User: The target is a bacterial ASCH domain-containing protein: MKILSIKQPWAWLIVEGLKDVENRTWYTNFRGKFLVHAGKSFDDLGYYYLLHWGNTKEKKAISEMLPSKSDFYKGGIVGISEVVNCVTKSESIWFEGPFGFMLGESRPLDFIPLKGKLGFFESEELKIFTAKSCKILKDNSVKIAEDEMMEGGTGGSRE
The starting binder is a nanobody: QVKLQESGGGLVQPGESLTLSCAVSVRLESLNYLGWYRQAPGKQREMVASILLSGSAKYLDSVKGRFTVSRDNTKNTVKLQMNSLKPEDTAIYYCNALRIKGGVLSEYWGQGTQVTVSS

Computed backbone of the complex, before any changes:
Amino acid sequence: MKILSIKQPWAWLIVEGLKDVENRTWYTNFRGKFLVHAGKSFDDLGYYYLLHWGNTKEKKAISEMLPSKSDFYKGGIVGISEVVNCVTKSESIWFEGPFGFMLGESRPLDFIPLKGKLGFFESEELKIFTAKSCKILKDNSVKIAEDEMMEGGTGGSRE
Amino acid sequence: QVKLQESGGGLVQPGESLTLSCAVSVRLESLNYLGWYRQAPGKQREMVASILLSGSAKYLDSVKGRFTVSRDNTKNTVKLQMNSLKPEDTAIYYCNALRIKGGVLSEYWGQGTQVTVSS
Repeated sequence: MKILSIKQPWAWLIVEGLKDVENRTWYTNFRGKFLVHAGKSFDDLGYYYLLHWGNTKEKKAISEMLPSKSDFYKGGIVGISEVVNCVTKSESIWFEGPFGFMLGESRPLDFIPLKGKLGFFESEELKIFTAKSCKILKDNSVKIAEDEMMEGGTGGSRE
Repeated sequence: QVKLQESGGGLVQPGESLTLSCAVSVRLESLNYLGWYRQAPGKQREMVASILLSGSAKYLDSVKGRFTVSRDNTKNTVKLQMNSLKPEDTAIYYCNALRIKGGVLSEYWGQGTQVTVSS
């Protein structure tokens, strides 16, 4: 299964189902499930902005849901998501561009320490945990995560 | 529509325990926030405990260490384990849920269940 490294607090927003776009400077043809990796870096300015970013009920609710800065997991897998499209325009409040990865259903997973890499990547270490990750997704239709990990060759991003 | 139904309230003595349960009519994974609020006579409604999709929980300071919120995605239920109950915990307890999608916040409330801790 492919993995994408994302800075906190943005990775947290994705896996909690609050953020439906991941912004990148590069286009991707990848579509499908991927593991959300929380990078070691933290976006301090972004976090401060989110604490005070707006007056709508949605924005205030999100600000109140944010954990304390020290409570974010960093340097590992925090969840699973899906790229359903890659766009240059979107009405999502999360879209900034120039490219937006439009995200399908996102879910948190138990934390798995892992070094991050640029772009989409795969990890041989993570193949050992595939069965556990699929149990967390539990449903008659959960085989996709295991099949993708079993297909894992060197998938790469141009970044 | 999302429907929330609380159960498990009642009359107890100080120091005793109760477990509140909230049955939810949709998959819990479709809701960003699940929580318990309470309202004592003559007071404003206050958040007691909340739990996110990840299982991350927050608590009112006066209940930390005594109350535990949990979610069971397979049974579509949210529970509040209340230990070492005190008379000041006497209130109507409400289950609450938020769904945030596409810039729209939807808020859902149960009808409440009475918890009374005798003095």
Where do they meet?

Reply: Every structure and binding outcome here is a prediction, not a measurement. The binder covers a largely helical site, where the target's hydrophobic W12, L18, I62 and M65 lie among acidic E16, E58 and E64. Numbering runs sequentially along each chain, not by an antibody scheme.

User: Binder S54, in CDR2, hydrogen-bonds to target E16 and touches P108. True or false: S54→R would boost affinity.

Reply: False; predicted affinity goes down. No reliable pose emerges, but losing serine's hydrogen bond may be the cost.

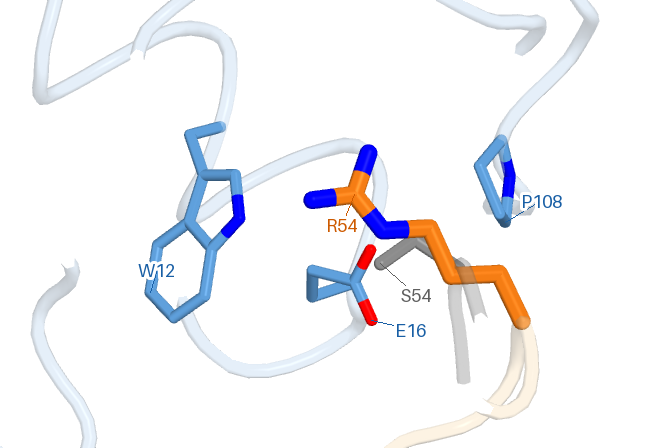
S54→R near target W12, E16 and P108, with the old side chain gray, the new one orange and target residues blue. In every panel, a dashed line is a polar contact in that particular model; the discussion ignores those that don't recur across predictions.

User: Binder L52 touches target W12, E16 and M65, while binder L53 meets target E16 and P108. Would the L52→P, L53→I design bind less well than the start?

Reply: Yes, it is predicted to bind less well. Its placement is uncertain; proline might distort CDR2, though either change could be responsible.

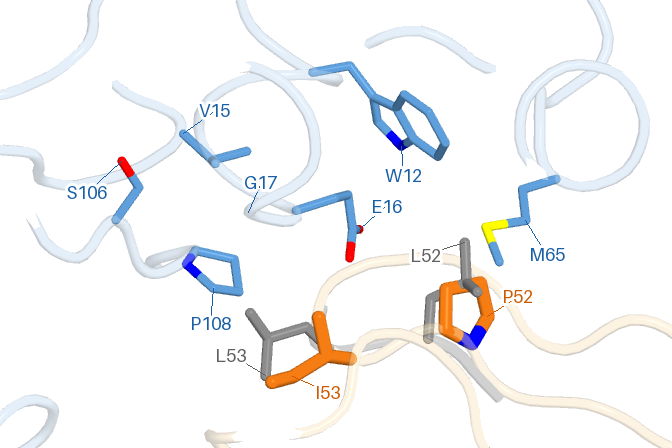
L52→P and L53→I, overlaid on the earlier pose, near target W12, E16, M65 and P108.

User: Binder I100, in CDR3, rests against target L18, E58 and I62. Does I100→K with L53→R improve recognition?

Reply: No, modelled recognition worsens, with no dependable pose. Both changes put charges at hydrophobic contacts, which may be unfavorable.

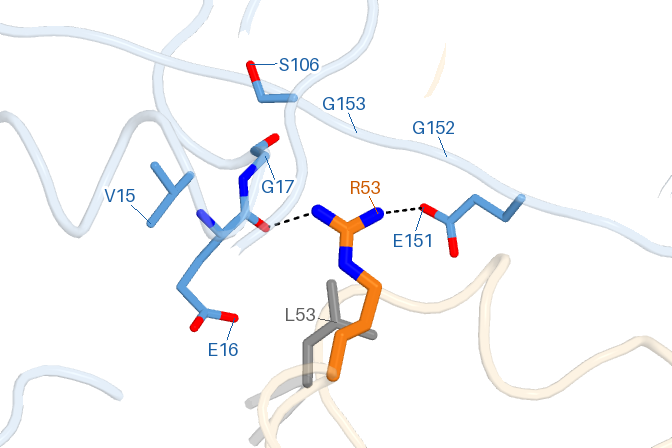
L53→R near target V15, E16 and G17.

User: Binder Y33, in CDR1, touches target M65. True or false: Y33→R would boost affinity.

Reply: True, predicted affinity rises sharply. Arginine keeps that contact and adds a salt bridge to target E64, probably because its long stem can lie against methionine while its tip reaches the acid. This becomes the best design so far.

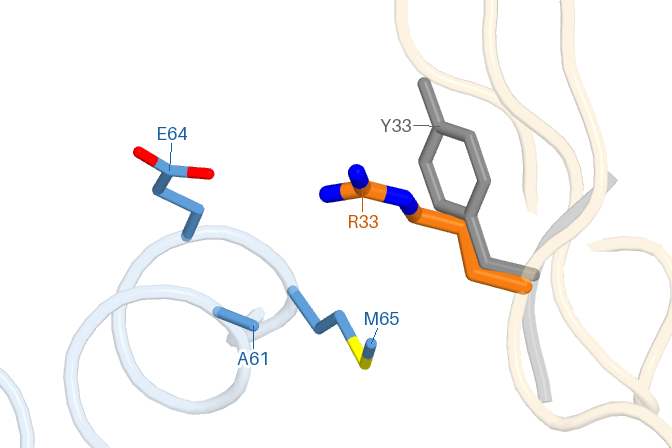
Y33→R beside target A61, E64 and M65.

User: Binder K58 hydrogen-bonds to the backbone of target E64 and L66. Would K58→E, with I100→R at the target L18 contact, weaken binding?

Reply: Yes, predicted binding is far weaker. Binder R100 forms salt bridges with target D20 and E58, but the new glutamate has no stable contact, and binder R33 loses its bridge. Glutamate cannot donate lysine's hydrogen bonds, which may contribute.

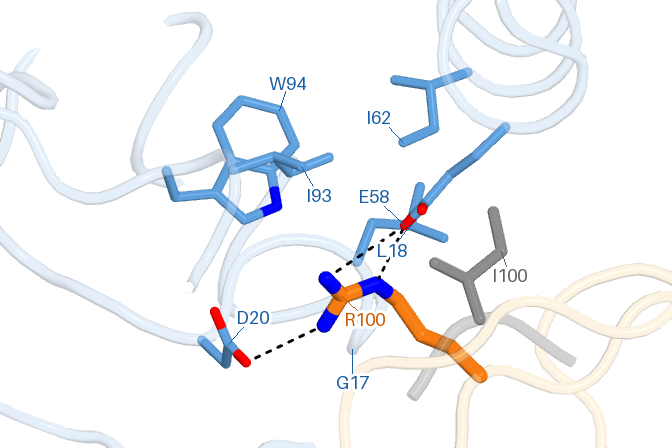
I100→R near target L18, D20 and E58.

User: Binder R33 pairs with target E64, and binder G103 grazes target E58. Does R33→F with G103→K improve recognition?

Reply: No, computed recognition worsens greatly. The pose is unresolved, but phenylalanine cannot form the salt bridge, a plausible part of the loss.

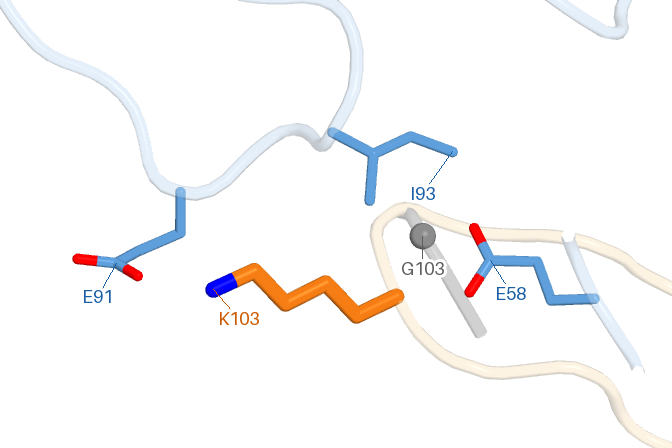
G103→K near target E58, E91 and I93.

User: Binder S30 in CDR1 and S56 in CDR2 make no lasting contacts. True or false: S30→R with S56→Y would boost affinity.

Reply: True, predicted affinity goes up, and both changes carry forward. In a shifted pose, binder R30 touches target E148 and pairs with E151. Binder Y56 lies against target P67 and D71, hydrogen-bonding to the latter. Either longer side chain could help by widening the interface.

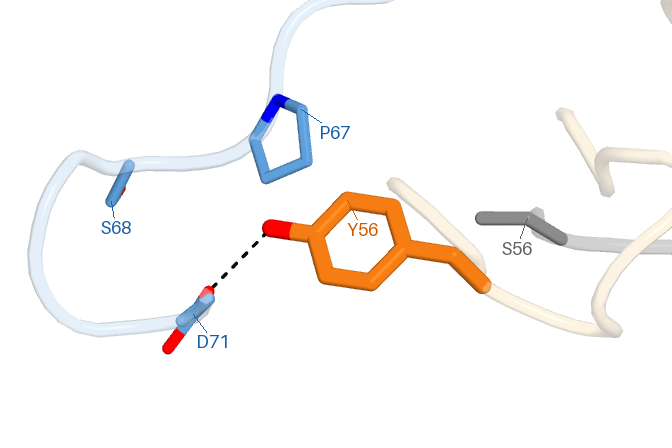
S56→Y beside target P67, S68 and D71.

User: Would S54→R with Y56→L, replacing the side chains bonded to target E16 and D71, bind less well than the best design so far?

Reply: Yes, far less well in the prediction. Binder R54 reaches target Y73 and the backbone of V78 and L109, while binder L56 retains only target P67. The new contacts apparently cannot replace the side-chain bonds to the two acids.

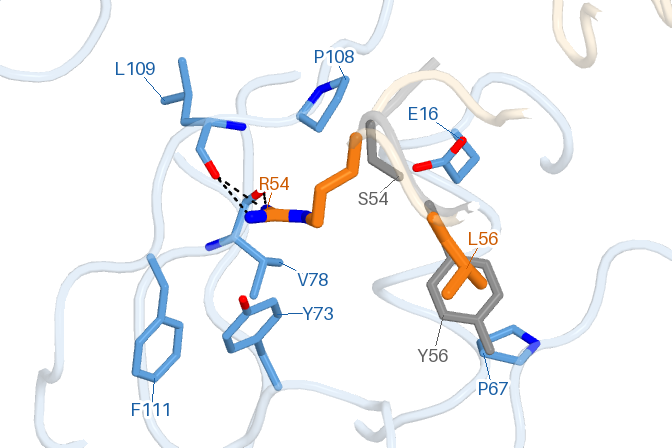
S54→R and Y56→L near target E16, P67, Y73, V78 and L109.

User: Does S54→F with G103→K, beside target E16 and E58 respectively, improve recognition?

Reply: No, predicted recognition is much worse. The pose moves, with the phenylalanine touching target Y73 and P108 and the lysine touching target I93. Serine's hydroxyl bond is again missing, a possible cause.

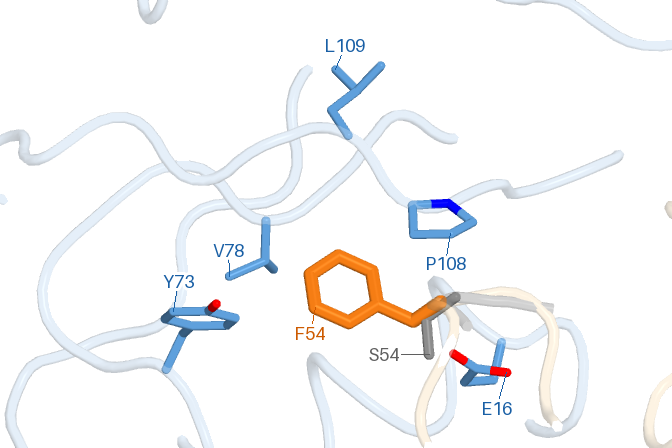
S54→F near target E16, Y73 and P108.

User: Binder I100 still touches target L18, E58 and I62. True or false: I100→F would boost affinity.

Reply: False; predicted affinity stays about level, so isoleucine remains. The ring additionally reaches target A61 and M65, and the contacts do not explain why that brings no gain.

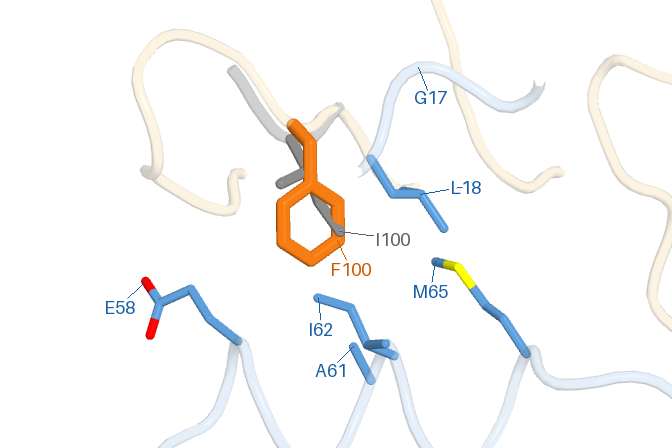
I100→F among target L18, E58, A61, I62 and M65.

User: Would R33→Y with Y56→F, altering the partners of target E64 and D71, weaken binding?

Reply: Yes, modelled binding weakens greatly. The pose shifts, and the rings still touch target M65, P67 and D71, but the bridge to target E64 and the hydrogen bond to D71 vanish. Those losses seem to outweigh a new bridge from binder E107 to target K57.

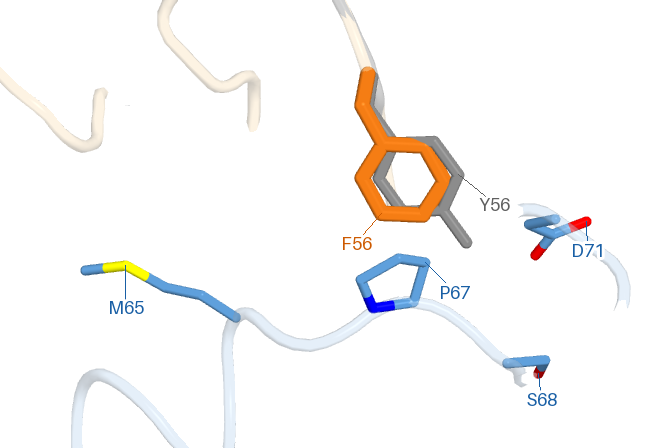
Y56→F near target P67, S68 and D71.

User: Binder N32 bonds to target E16's backbone and touches L18, while binder L53 bonds to target E16 through its own backbone. Does N32→A with L53→F improve recognition?

Reply: No, predicted recognition falls steeply. Alanine makes only glancing contact, and phenylalanine lies against target R107 and P108 in an altered pose. Both hydrogen bonds disappear, as do binder S54's backbone bond and R33's salt bridge, suggesting that the network around target E16 positions the binder.

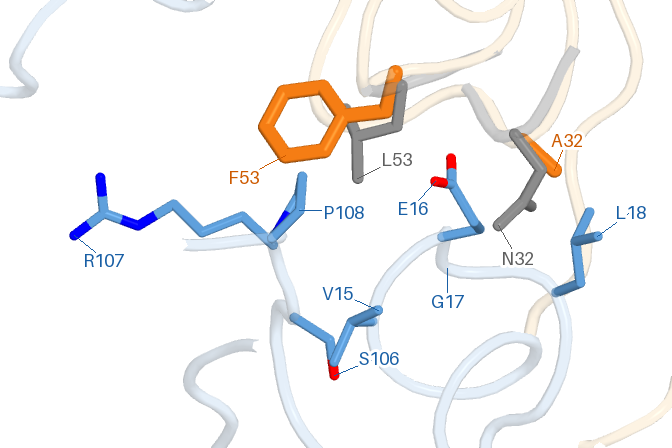
N32→A and L53→F, with the old binder overlaid on the new pose, near target E16, L18, R107 and P108.

User: Binder Y56 contacts target P67 and D71. True or false: Y56→T alone would boost affinity.

Reply: False; computed affinity drops. Threonine holds no steady contact, probably being too short. This single change shows that tyrosine contributes to the prediction in its own right.

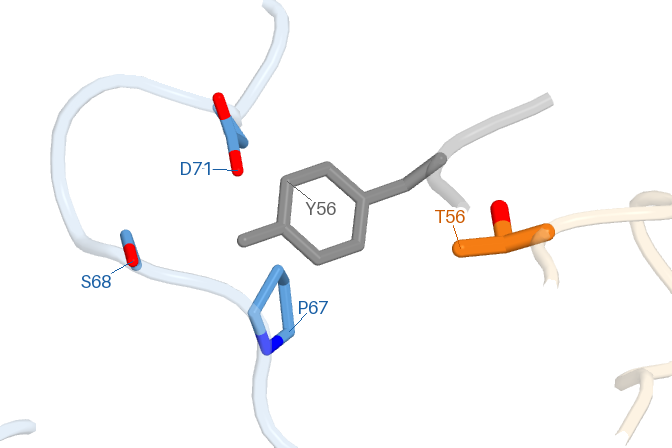
Y56→T near target P67, S68 and D71.

User: Binder L52 sits against target W12, E16 and M65, and binder G103 only brushes target E58. Would the L52→I, G103→F design bind less well?

Reply: No, it is predicted to bind better and becomes the best design so far. Isoleucine keeps the same partners, while phenylalanine nestles among target W53, E58, K59, I62, I93 and W94. Filling that largely hydrophobic pocket is a plausible reason, although the two changes are not separated.

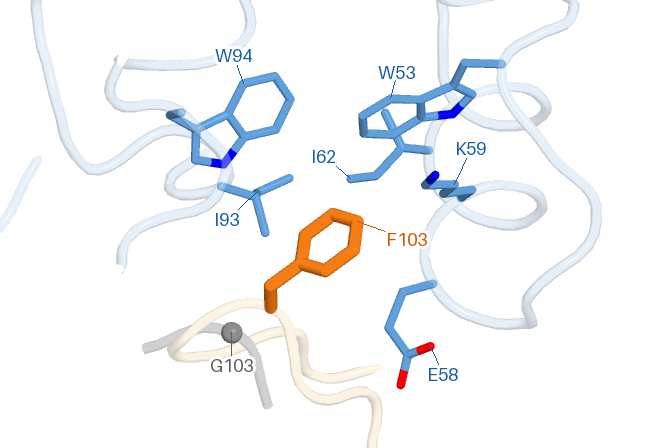
G103→F among target W53, E58, K59, I62, I93 and W94.

User: At those same contacts, does I52→L with F103→N improve recognition?

Reply: No, modelled recognition worsens greatly. Leucine keeps isoleucine's partners, but asparagine only skims target E58 and I93, and the pose moves. A small polar side chain probably suits this pocket poorly.

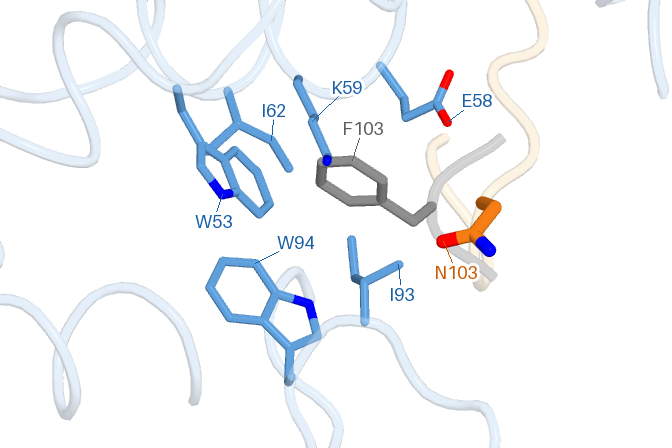
F103→N near target W53, E58, I93 and W94.

User: Binder R33 meets target E64 and M65, and binder L53 meets target E16 and P108. True or false: R33→F with L53→N would boost affinity.

Reply: False; predicted affinity falls sharply. Phenylalanine touches target L18, A61 and M65 in a shifted pose, while asparagine keeps the backbone bond to target E16 but no longer packs against it. Extra hydrophobic contact apparently cannot offset the lost bridge and packing.

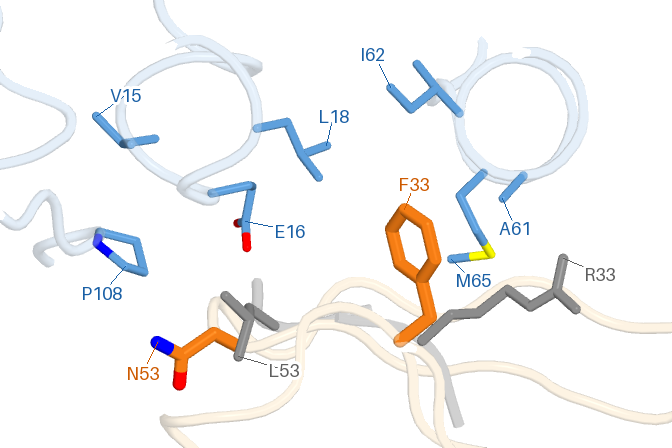
R33→F and L53→N near target E16, L18, A61, M65 and P108.

User: Binder N32 contacts target E16 and L18, next to binder R33's salt bridge. Would the N32→R, R33→N design bind less well?

Reply: Yes, it is expected to bind far less well. Binder R32 preserves the old contacts, but binder N33 touches only target M65. The lost bridge is a likely cause; a positive charge one position over does not restore it.

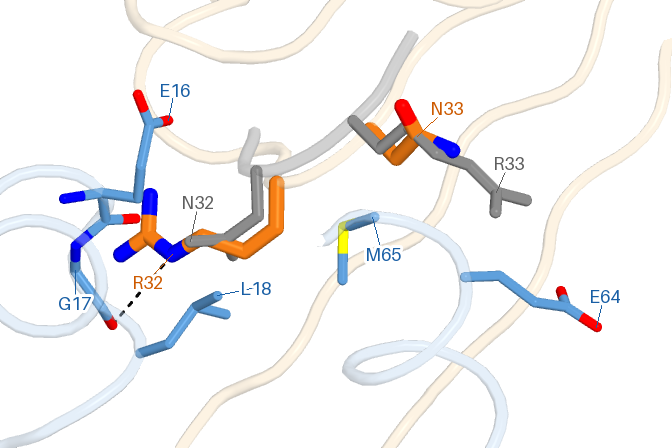
N32→R and R33→N near target E16, L18, E64 and M65.

User: Does N32→R improve recognition when paired with F103→T, which replaces the ring beside target W53 and W94?

Reply: No, predicted recognition is much worse. Arginine again keeps the old contacts, but threonine scarcely reaches target E58 and I93, and the pose shifts. Emptying the pocket probably hurts, though N32→R may share the blame.

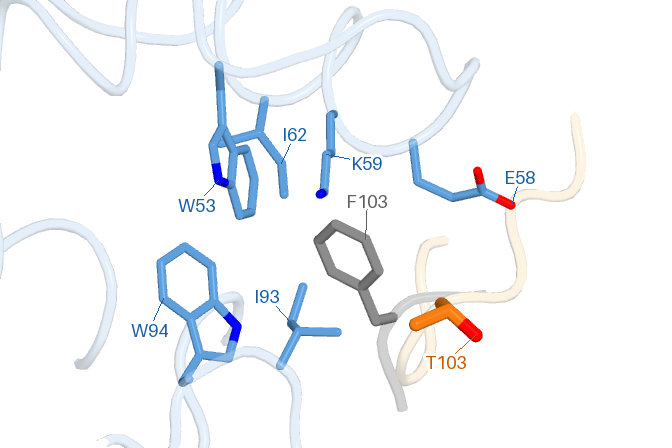
F103→T near target W53, E58, I93 and W94.

User: Which design is best overall, and what does this target want?

Reply: The best carries S30→R, Y33→R, L52→I, S56→Y and G103→F: QVKLQESGGGLVQPGESLTLSCAVSVRLERLNRLGWYRQAPGKQREMVASIILSGYAKYLDSVKGRFTVSRDNTKNTVKLQMNSLKPEDTAIYYCNALRIKGFVLSEYWGQGTQVTVSS

It is predicted to bind far better than the start, with a confidently modelled interface.

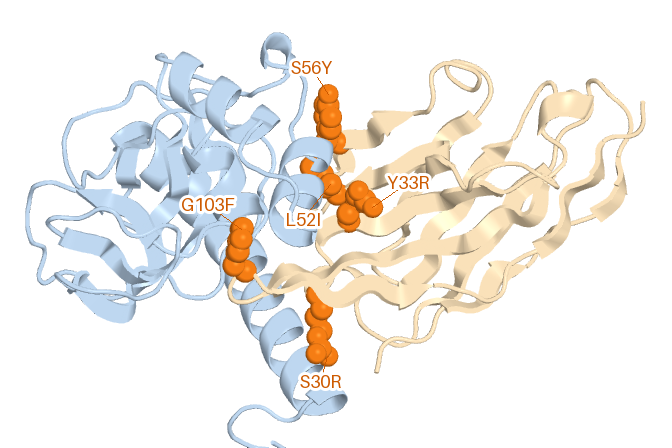
The final complex, with the target pale blue, the binder pale orange and side chains that differ from the start as orange spheres.

The predictions favor hydrophobic packing edged by well-placed polar bonds. The clearest preferences are arginine at binder 33, reaching target E64, and tyrosine at binder 56, reaching target P67 and D71. Paired changes also support phenylalanine at binder 103, beside target W53 and W94. Binder R30 and I52 belong to the best design, but their individual value is unknown.

The predictions also favor keeping binder N32, L53 and the small S54 around target E16, binder K58 against the target backbone, and hydrophobic side chains at binder 52 and 100, with no gain from extra bulk at 100. They disfavor designs with bulky residues at binder 54, positive charge at 100 or small polar residues at 103, and those that trade the bonds to target E16, E64 or D71 for more contact elsewhere.